# Redesigning a minibinder for a bacterial anti-sigma factor antagonist

Target, the anti-sigma factor antagonist: MDFKIEKSDGTARVVILESRIDVGNAERFKKILADCTKKGHYDVVVDLRNVEFMDSSGLGALVFGLREIKHRHGELKVSGLSKHVSSMFKVTRLDRIFKIV

Starting minibinder, 86 residues: MSVEEKIEELFKKYRKKLLEEAKSFEEGVDRLADDPEFQNKPVKIAIEDAKKNGESEEEIEEKVLAVRIALASKLRDLYEELQKNQ

This is the structural model for those sequences.
């Protein structure tokens, strides 16, 4: 999974460079998010600006990341939701769980 | 009835109506996202299953989300299949 991290003092913006998050890369996505707190990043923004598609595996990985970061007393936010991904968030009520910036 | 069977039954209830009223995944979402019955059924399914298994409040919340994600995936798959047949 292609991504980049834009860092500042304890804050990380994780920019996903893939157009899809699905079963083929969801485990990599999980690991990326879980590793943020191991690297000292407790304020995390997952930037989905390039992501045009997410399935149940992708959404599940994002929720896993939220839980891992919150367990470490951090915060996970999301940004850059495409029309499709926004609809997935809306119908699952993930838009009420995640802070969208 | 298993959680999976309950999910399928709930989706089947909406499938015919959605095909008549919405032409895209996004239109289907617009009709269902604020529908109290559609949004409350996943909670009911999760609570009923949790009573059988002695699950915690946190485990119920996880199951509600899993049920909602499964329904959303079935909704998207429905409209993807329709587009392939055009």
């Amino acid at each position: 999974m292609d991504f980049k991290i834009e860092k500042s003092d304890g804050t990380a913006r994780v920019v996903i460079l893939e157009s899809r998050i699905d079963v083929g890369n969801a485990e990599r996505f999980k690991k990326i998010l879980a590793d943020c707190t191991k690297k000292g990043h407790y304020d995390v923004v997952v930037d989905l600006r390039n992501v045009e598609f997410m399935d149940s595996s992708g959404l599940g990985a994002l929720v896993f990341g939220l839980r891992e970061i919150k367990h470490r007393h951090g915060e996970l936010k999301v940004s850059g939701l495409s029309k499709h991904v926004s609809s997935m968030f809306k119908v699952t009520r993930l838009d009420r769980i995640f802070k969208i910036v | 009835m298993s959680v999976e069977e309950k999910i399928e039954e709930l989706f089947k209830k909406y499938r015919k109506k959605l095909l008549e009223e919405a032409k895209s995944f996004e239109e289907g979402v617009d009709r269902l996202a604020d529908d109290p019955e559609f949004q409350n059924k996943p909670v009911k399914i999760a609570i009923e299953d949790a009573k059988k298994n002695g699950e915690s409040e946190e485990e119920i919340e996880e199951k509600v989300l899993a049920v909602r994600i499964a329904l959303a995936s079935k909704l998207r798959d429905l409209y993807e299949e329709l587009q392939k047949n055009q």

The site is mostly helical. On the target, Leu59, Val63, Met88, Val91 and Leu94 offer nonpolar surface, accompanied by His84 and the basic Arg67, Lys83 and Lys90. Target loops contribute Phe53, Met54 and Arg93. The binder meets this surface with its helices 2, 3 and 4.

All structures and effects on binding here are computed predictions, not measurements. Each trial makes replacements in the parent sequence, the best design so far, and they carry forward only where stated.

## Trial 1: p.Ala33Trp + p.Arg68Glu

Problem: Binder Ala33, in helix 2, rests against target Lys90. Binder Arg68, in helix 4, touches target Thr92 and the like-charged Arg93. How does this pair change affinity?

Solution: It probably lowers it sharply. No reliable bound arrangement emerges, so contacts cannot explain the result. Tryptophan's bulk or the reversed charge could be responsible.

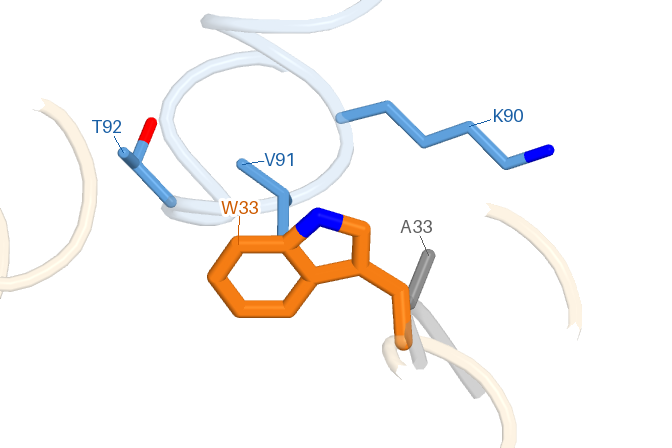
The p.Ala33Trp variant is laid onto the earlier design's pose, with the old side chain gray, the new one orange, and target Lys90, Val91 and Thr92 blue. Only one of the repeated predictions is pictured each time, with dashes for its possible hydrogen bonds; the text goes by what most predictions agree on, which may be fewer bonds.

## Trial 2: p.Gln39Tyr + p.Glu80Val

Problem: Binder Gln39, in helix 3, hydrogen-bonds to the target's Val91 backbone and touches its Arg93. Binder Glu80, in helix 4, grazes target Phe53. What do these replacements do to affinity?

Solution: They greatly lower predicted affinity. The binder cannot be placed with confidence, leaving no contacts to interpret, though tyrosine may fit poorly where glutamine reaches the backbone.

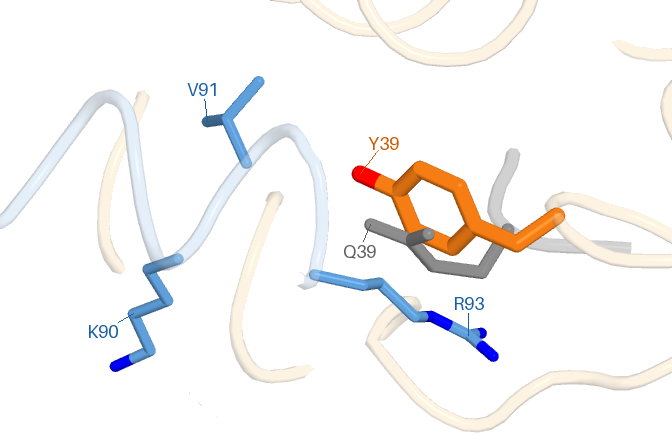
Replacement p.Gln39Tyr is shown with target Lys90, Val91 and Arg93.

## Trial 3: p.Leu65Ile

Problem: Binder Leu65, in helix 4, lies against target Val63 and Leu94. Is isoleucine an upgrade?

Solution: Yes, a predicted upgrade, and it enters the parent sequence. Ile65 keeps target Val63 and trades Leu94 for Ile97, while binder Phe38 loses contact with target Val91. Branching closer to the backbone may suit this nonpolar patch.

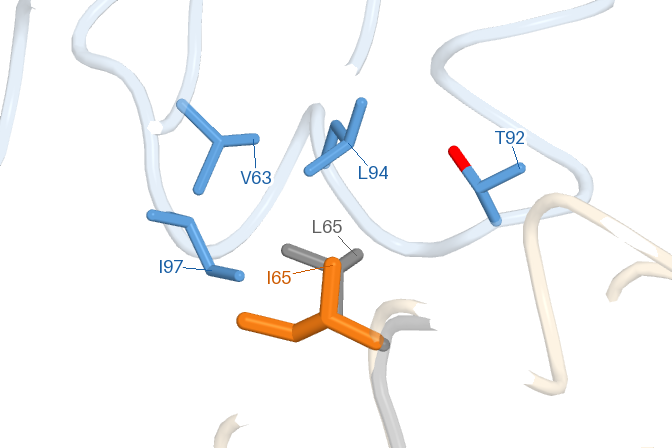
Replacement p.Leu65Ile is shown with target Val63, Leu94 and Ile97.

## Trial 4: p.Glu26Asp + p.Arg76Phe

Problem: Binder Glu26, in helix 2, touches target Lys83. Binder Arg76, in helix 4, meets target Phe53 and His84. How does this pair change affinity?

Solution: It probably lowers it sharply. The shorter Asp26 scarcely reaches target Lys83, and Phe76 meets target His84 and Met88. Binder Phe25 loses target Ser87 and Met88, suggesting that the new ring disturbs existing packing, although neither replacement is tested alone.

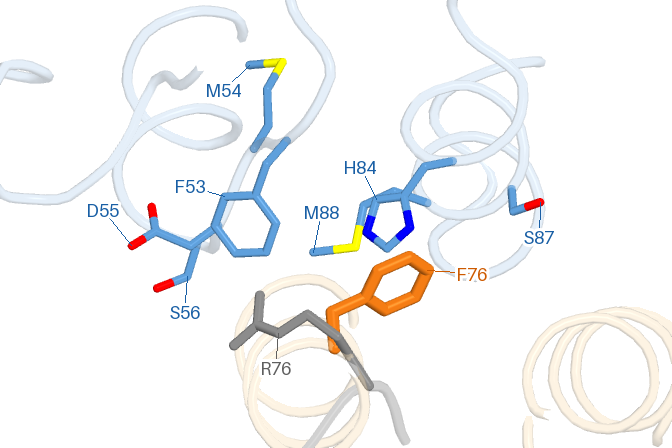
Replacement p.Arg76Phe is shown with target Phe53, His84 and Met88.

## Trial 5: p.Val29Leu + p.Ala33Ser

Problem: In helix 2, binder Val29 contacts target Ser87, Lys90 and Val91, and binder Ala33 touches that same lysine. What happens to affinity?

Solution: Predicted affinity falls steeply. Leu29 loses target Lys90, while Ser33 keeps it and hydrogen-bonds to the target's Val91 backbone. Binder Phe25 again loses target Ser87 and Met88. The larger leucine may shift helix 2, costing more than the new bond repays.

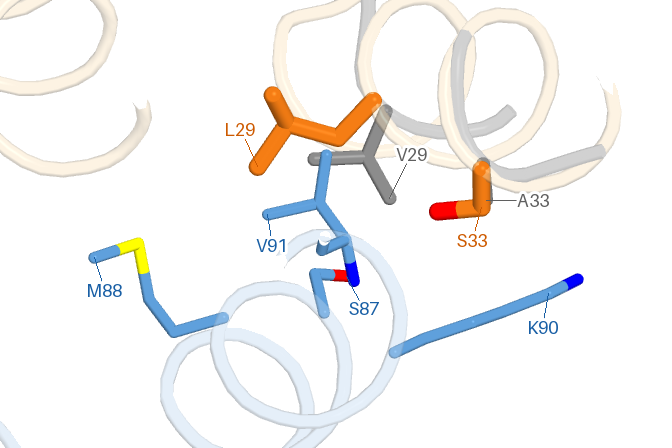
Replacements p.Val29Leu + p.Ala33Ser are shown with target Ser87, Met88, Lys90 and Val91.

## Trial 6: p.Gln39His

Problem: Binder Gln39 bonds to the target's Val91 backbone and leans on its Arg93. Is histidine, also polar, an upgrade?

Solution: No, a large predicted downgrade. His39 touches target Val91 but loses the hydrogen bond and the Arg93 contact. A salt bridge from binder Asp34 to target Arg96 also disappears. The rigid ring probably cannot reproduce the fit of glutamine's flexible amide.

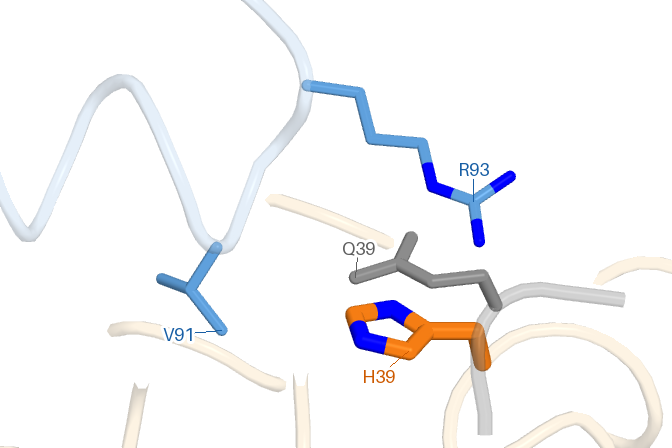
Replacement p.Gln39His is shown with target Val91 and Arg93.

## Trial 7: p.Glu58Leu + p.Arg68Leu

Problem: In helix 4, binder Glu58 brushes target Arg67, and binder Arg68 rests on target Thr92 near Arg93. How does swapping both charges for leucine change affinity?

Solution: It probably lowers it greatly. The modelled complex is too uncertain to reveal why, or which replacement matters more.

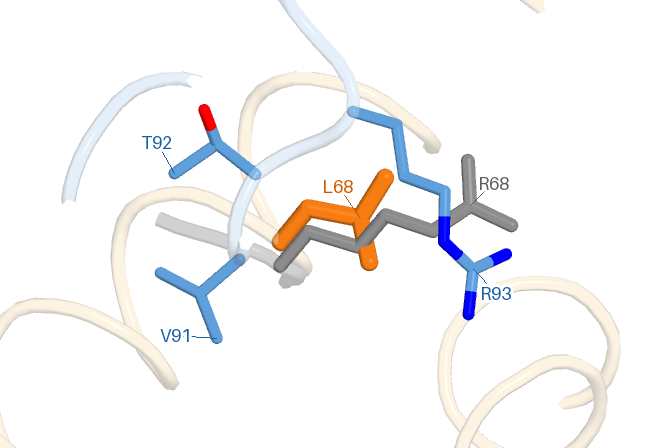
Replacement p.Arg68Leu is shown with target Val91, Thr92 and Arg93.

## Trial 8: p.Val29Ala + p.Arg76Gln

Problem: Binder Val29 sits against target Ser87, Lys90 and Val91, and binder Arg76 against target Phe53 and His84. What do smaller side chains do to affinity?

Solution: They raise predicted affinity, and both join the parent sequence. Ala29 keeps target Ser87 and Val91. Gln76 touches target Phe53, Asp55 and Met88, and hydrogen-bonds to the target's His84 and Met54 backbone. Binder Glu26 also gains a bond to that histidine. Alanine may let helix 2 settle while glutamine satisfies polar partners, but their contributions cannot be separated.

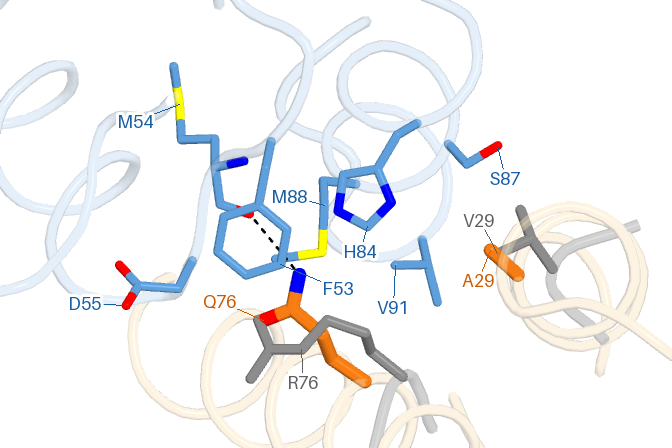
Replacements p.Val29Ala + p.Arg76Gln are shown with target Phe53, Met54, His84, Ser87 and Val91.

## Trial 9: p.Arg68Leu + p.Ala72Gly

Problem: Binder Arg68 contacts target Thr92 and Arg93. One turn along helix 4, Ala72 touches target Met88. Is this pair an upgrade?

Solution: No, a large computed downgrade. Leu68 keeps arginine's packing partners, while Gly72 only skims the target. Binder Ala33 and Gln39 lose their hydrogen bonds to target Arg93 and Val91, respectively. Arginine may support this neighbourhood despite its charge, though glycine's effect is mixed in.

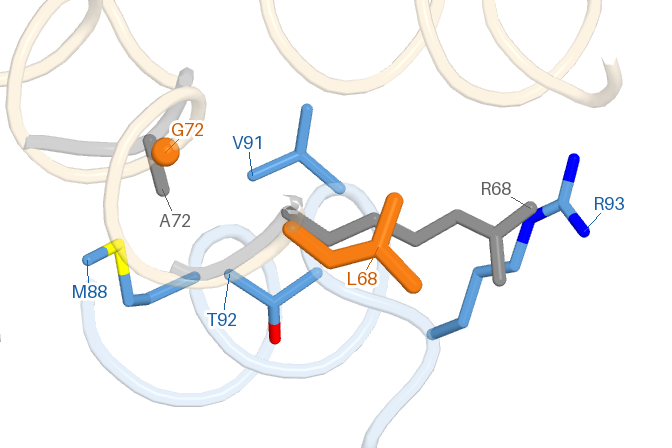
Replacements p.Arg68Leu + p.Ala72Gly are shown with target Met88, Val91, Thr92 and Arg93.

## Trial 10: p.Ala29Leu + p.Ile65Gln

Problem: Binder Ala29 meets target Ser87 and Val91, and binder Ile65 meets target Val63 and Ile97. How do these replacements change affinity?

Solution: They probably lower it sharply. Leu29 gains target Met88 as binder Phe25 loses it. Gln65 gives up isoleucine's partners, instead touching target Leu94 and bonding to the target's Thr92 backbone. Crowding by leucine and polarity on a greasy patch are both plausible costs.

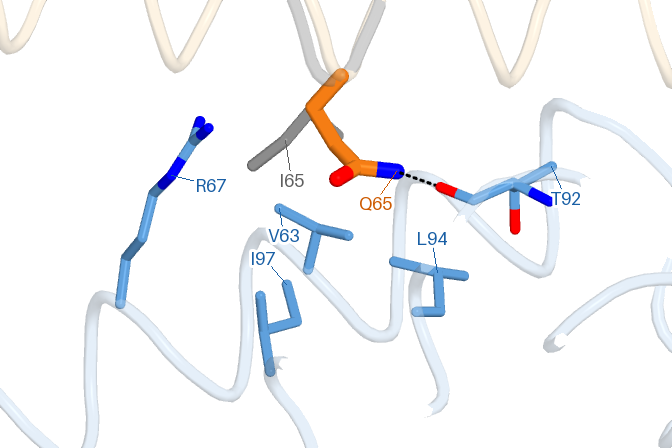
Replacement p.Ile65Gln is shown with target Val63, Thr92, Leu94 and Ile97.

## Trial 11: p.Gln39His

Problem: The parent sequence now carries Ala29 and Gln76, and its Gln39 still engages the target's Val91 backbone and Arg93. What does histidine do to affinity in this setting?

Solution: It lowers predicted affinity. His39 retains glutamine's contacts this time, but hydrogen bonds from binder Glu26 to target His84 and binder Ala33 to target Arg93 vanish. Although binder Asp34 regains target Arg96, accommodating the ring may strain the wider interface.

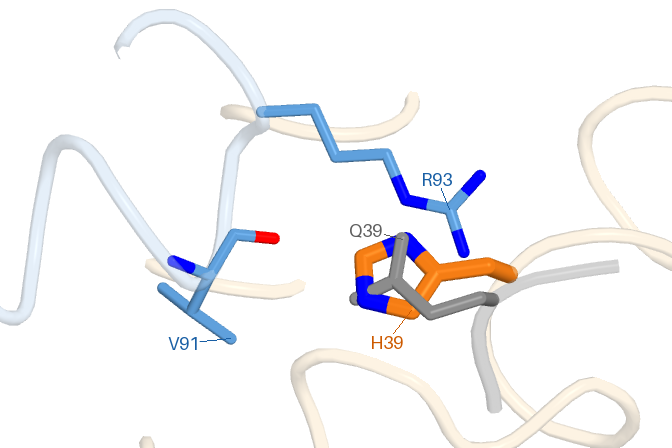
Replacement p.Gln39His appears beside target Val91 and Arg93.

## Trial 12: p.Phe25Val + p.Ile69Ala

Problem: Binder Phe25, in helix 2, covers target His84, Ser87 and Met88. Binder Ile69, in helix 4, contacts target Ser56 and Leu59. Is trimming both an upgrade?

Solution: No, a large predicted downgrade. Val25 merely grazes target His84, and Ala69 hardly reaches target Ser56. Lost nonpolar packing at either or both positions is the likely cause.

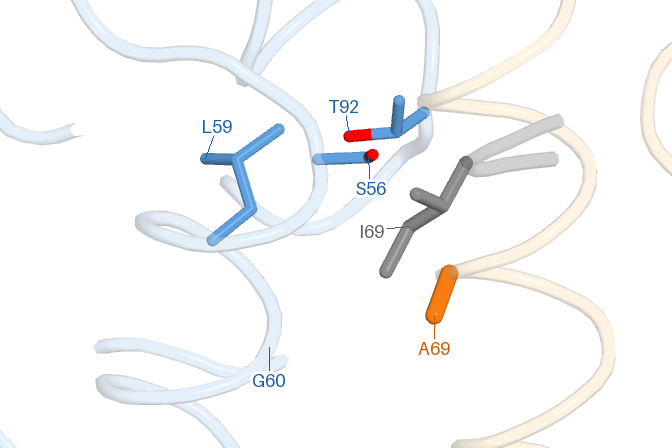
Replacement p.Ile69Ala is shown with target Ser56, Leu59, Gly60 and Thr92.

## Trial 13: p.Gln39Ser + p.Arg68Gln

Problem: Binder Gln39 bonds to the target's Val91 backbone, binder Arg68 touches target Thr92, and both contact target Arg93. How does shortening them change affinity?

Solution: It probably lowers it greatly. Ser39 loses the backbone bond, Gln68 keeps only target Thr92, and binder Ala33 loses its bond to target Arg93. The reduced reach seems to outweigh any relief of charge repulsion.

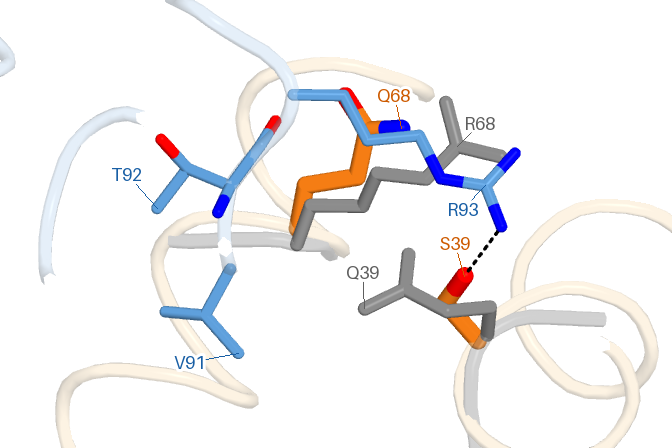
Replacements p.Gln39Ser + p.Arg68Gln are shown with target Val91, Thr92 and Arg93.

## Trial 14: p.Glu59Gln

Problem: Binder Glu59, in helix 4, has no consistent partner on the target. What does removing its charge do to affinity?

Solution: It leaves predicted affinity about unchanged, so the parent sequence stays. Gln59 also lacks a partner, which probably explains the result. A new hydrogen bond from binder Gln39 to target Arg93 brings no evident benefit.

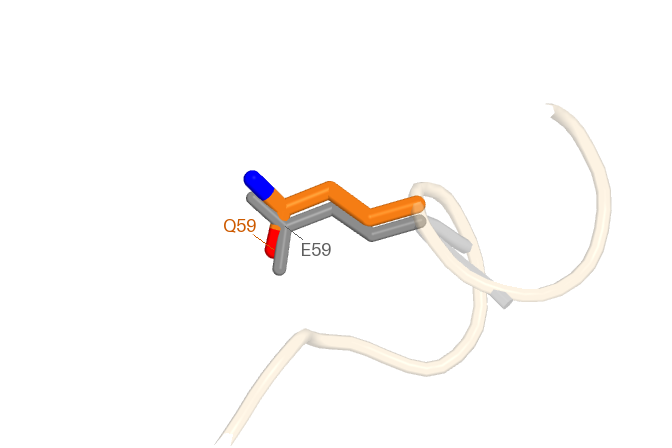
Replacement p.Glu59Gln is shown with no target residue near enough to draw.

## Trial 15: p.Glu26Ala + p.Ala33Met

Problem: Binder Glu26 touches target Lys83, His84 and Ser87, hydrogen-bonding to the histidine. Binder Ala33 touches target Lys90 and makes a backbone hydrogen bond with target Arg93. Is this pair an upgrade?

Solution: No, a predicted downgrade. Ala26 retains only target Lys83, and Met33 only target Lys90. Either missing hydrogen bond could contribute.

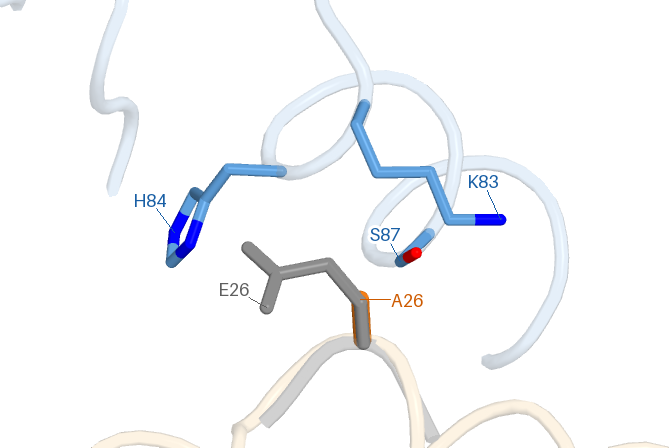
Replacement p.Glu26Ala is shown with target Lys83, His84 and Ser87.

## Trial 16: p.Glu62Leu + p.Ala72Gly

Problem: In helix 4, binder Glu62 forms a salt bridge with target Arg67, and binder Ala72 rests on target Met88. How does this pair change affinity?

Solution: It probably raises it, and both replacements enter the parent sequence. Leu62 lies against target Arg67 without the bridge, Gly72 skims target Met88, Val91 and Thr92, and binder Asp34 pairs with target Arg96. Leucine may suit arginine's hydrocarbon stem. Gly72 also appears in the unfavorable trial 9, so its own effect is unresolved.

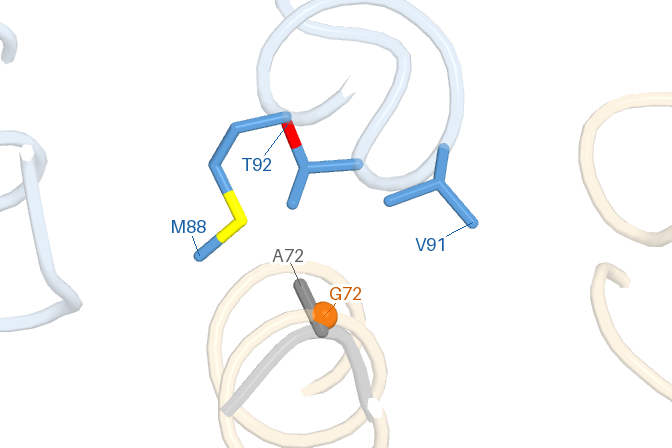
Replacement p.Ala72Gly is shown with target Met88, Val91 and Thr92.

## Trial 17: p.Ala29Ile

Problem: Binder Ala29 nestles against target Ser87 and Val91. What does the more hydrophobic isoleucine do to affinity?

Solution: It sharply lowers predicted affinity. Ile29 keeps the same partners, but binder Phe25 loses target Ser87, and binder Asp34 and Glu58 lose salt bridges to target Arg96 and Arg67. Binder Tyr79 and Glu80 gain contacts, suggesting that the extra bulk tilts the binder into a poorer fit.

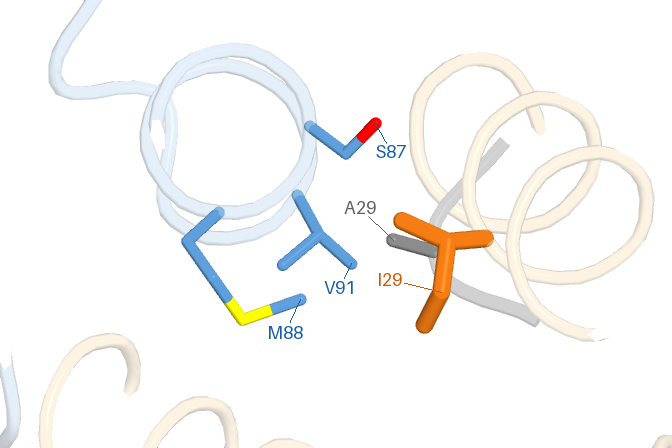
Replacement p.Ala29Ile is shown with target Ser87, Met88 and Val91.

## The resulting design

The best design comes from trial 16 and carries p.Val29Ala + p.Glu62Leu + p.Leu65Ile + p.Ala72Gly + p.Arg76Gln. It is predicted to be far better than the start, with a confidently modelled interface.

Final sequence: MSVEEKIEELFKKYRKKLLEEAKSFEEGADRLADDPEFQNKPVKIAIEDAKKNGESEEEIELKVIAVRIALGSKLQDLYEELQKNQ

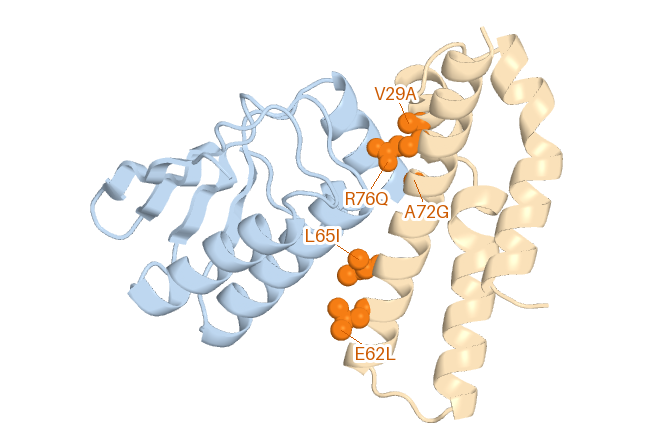
The whole final complex shows the target in pale blue, the binder in pale orange, and side chains that differ from the start as orange spheres.

## What this target wants from a binder

The predictions favor nonpolar side chains matched to the available space: aromatic Phe25 against target Met88, Ile69 against target Leu59, and Ile65 against target Val63 and Ile97. Binder position 29 appears to need something small, such as alanine. Binder Leu62 and Gly72 are favored together, with individual credit unknown.

Polar contacts appear to depend on reach and shape. The predictions favor binder Gln39 at the target's Val91 backbone and, on evidence from paired replacements, binder Gln76 and Glu26 around target His84, with Gln76 also reaching the target's Met54 backbone.

In the binder, they argue against bulk at 29, histidine at 39, and shrinking 25 and 69 together. They also favor keeping Ala33 and Arg68, although both are only ever replaced in paired trials. Arg68 looks like a charge clash with target Arg93, yet every variant lacking it is predicted to fare far worse.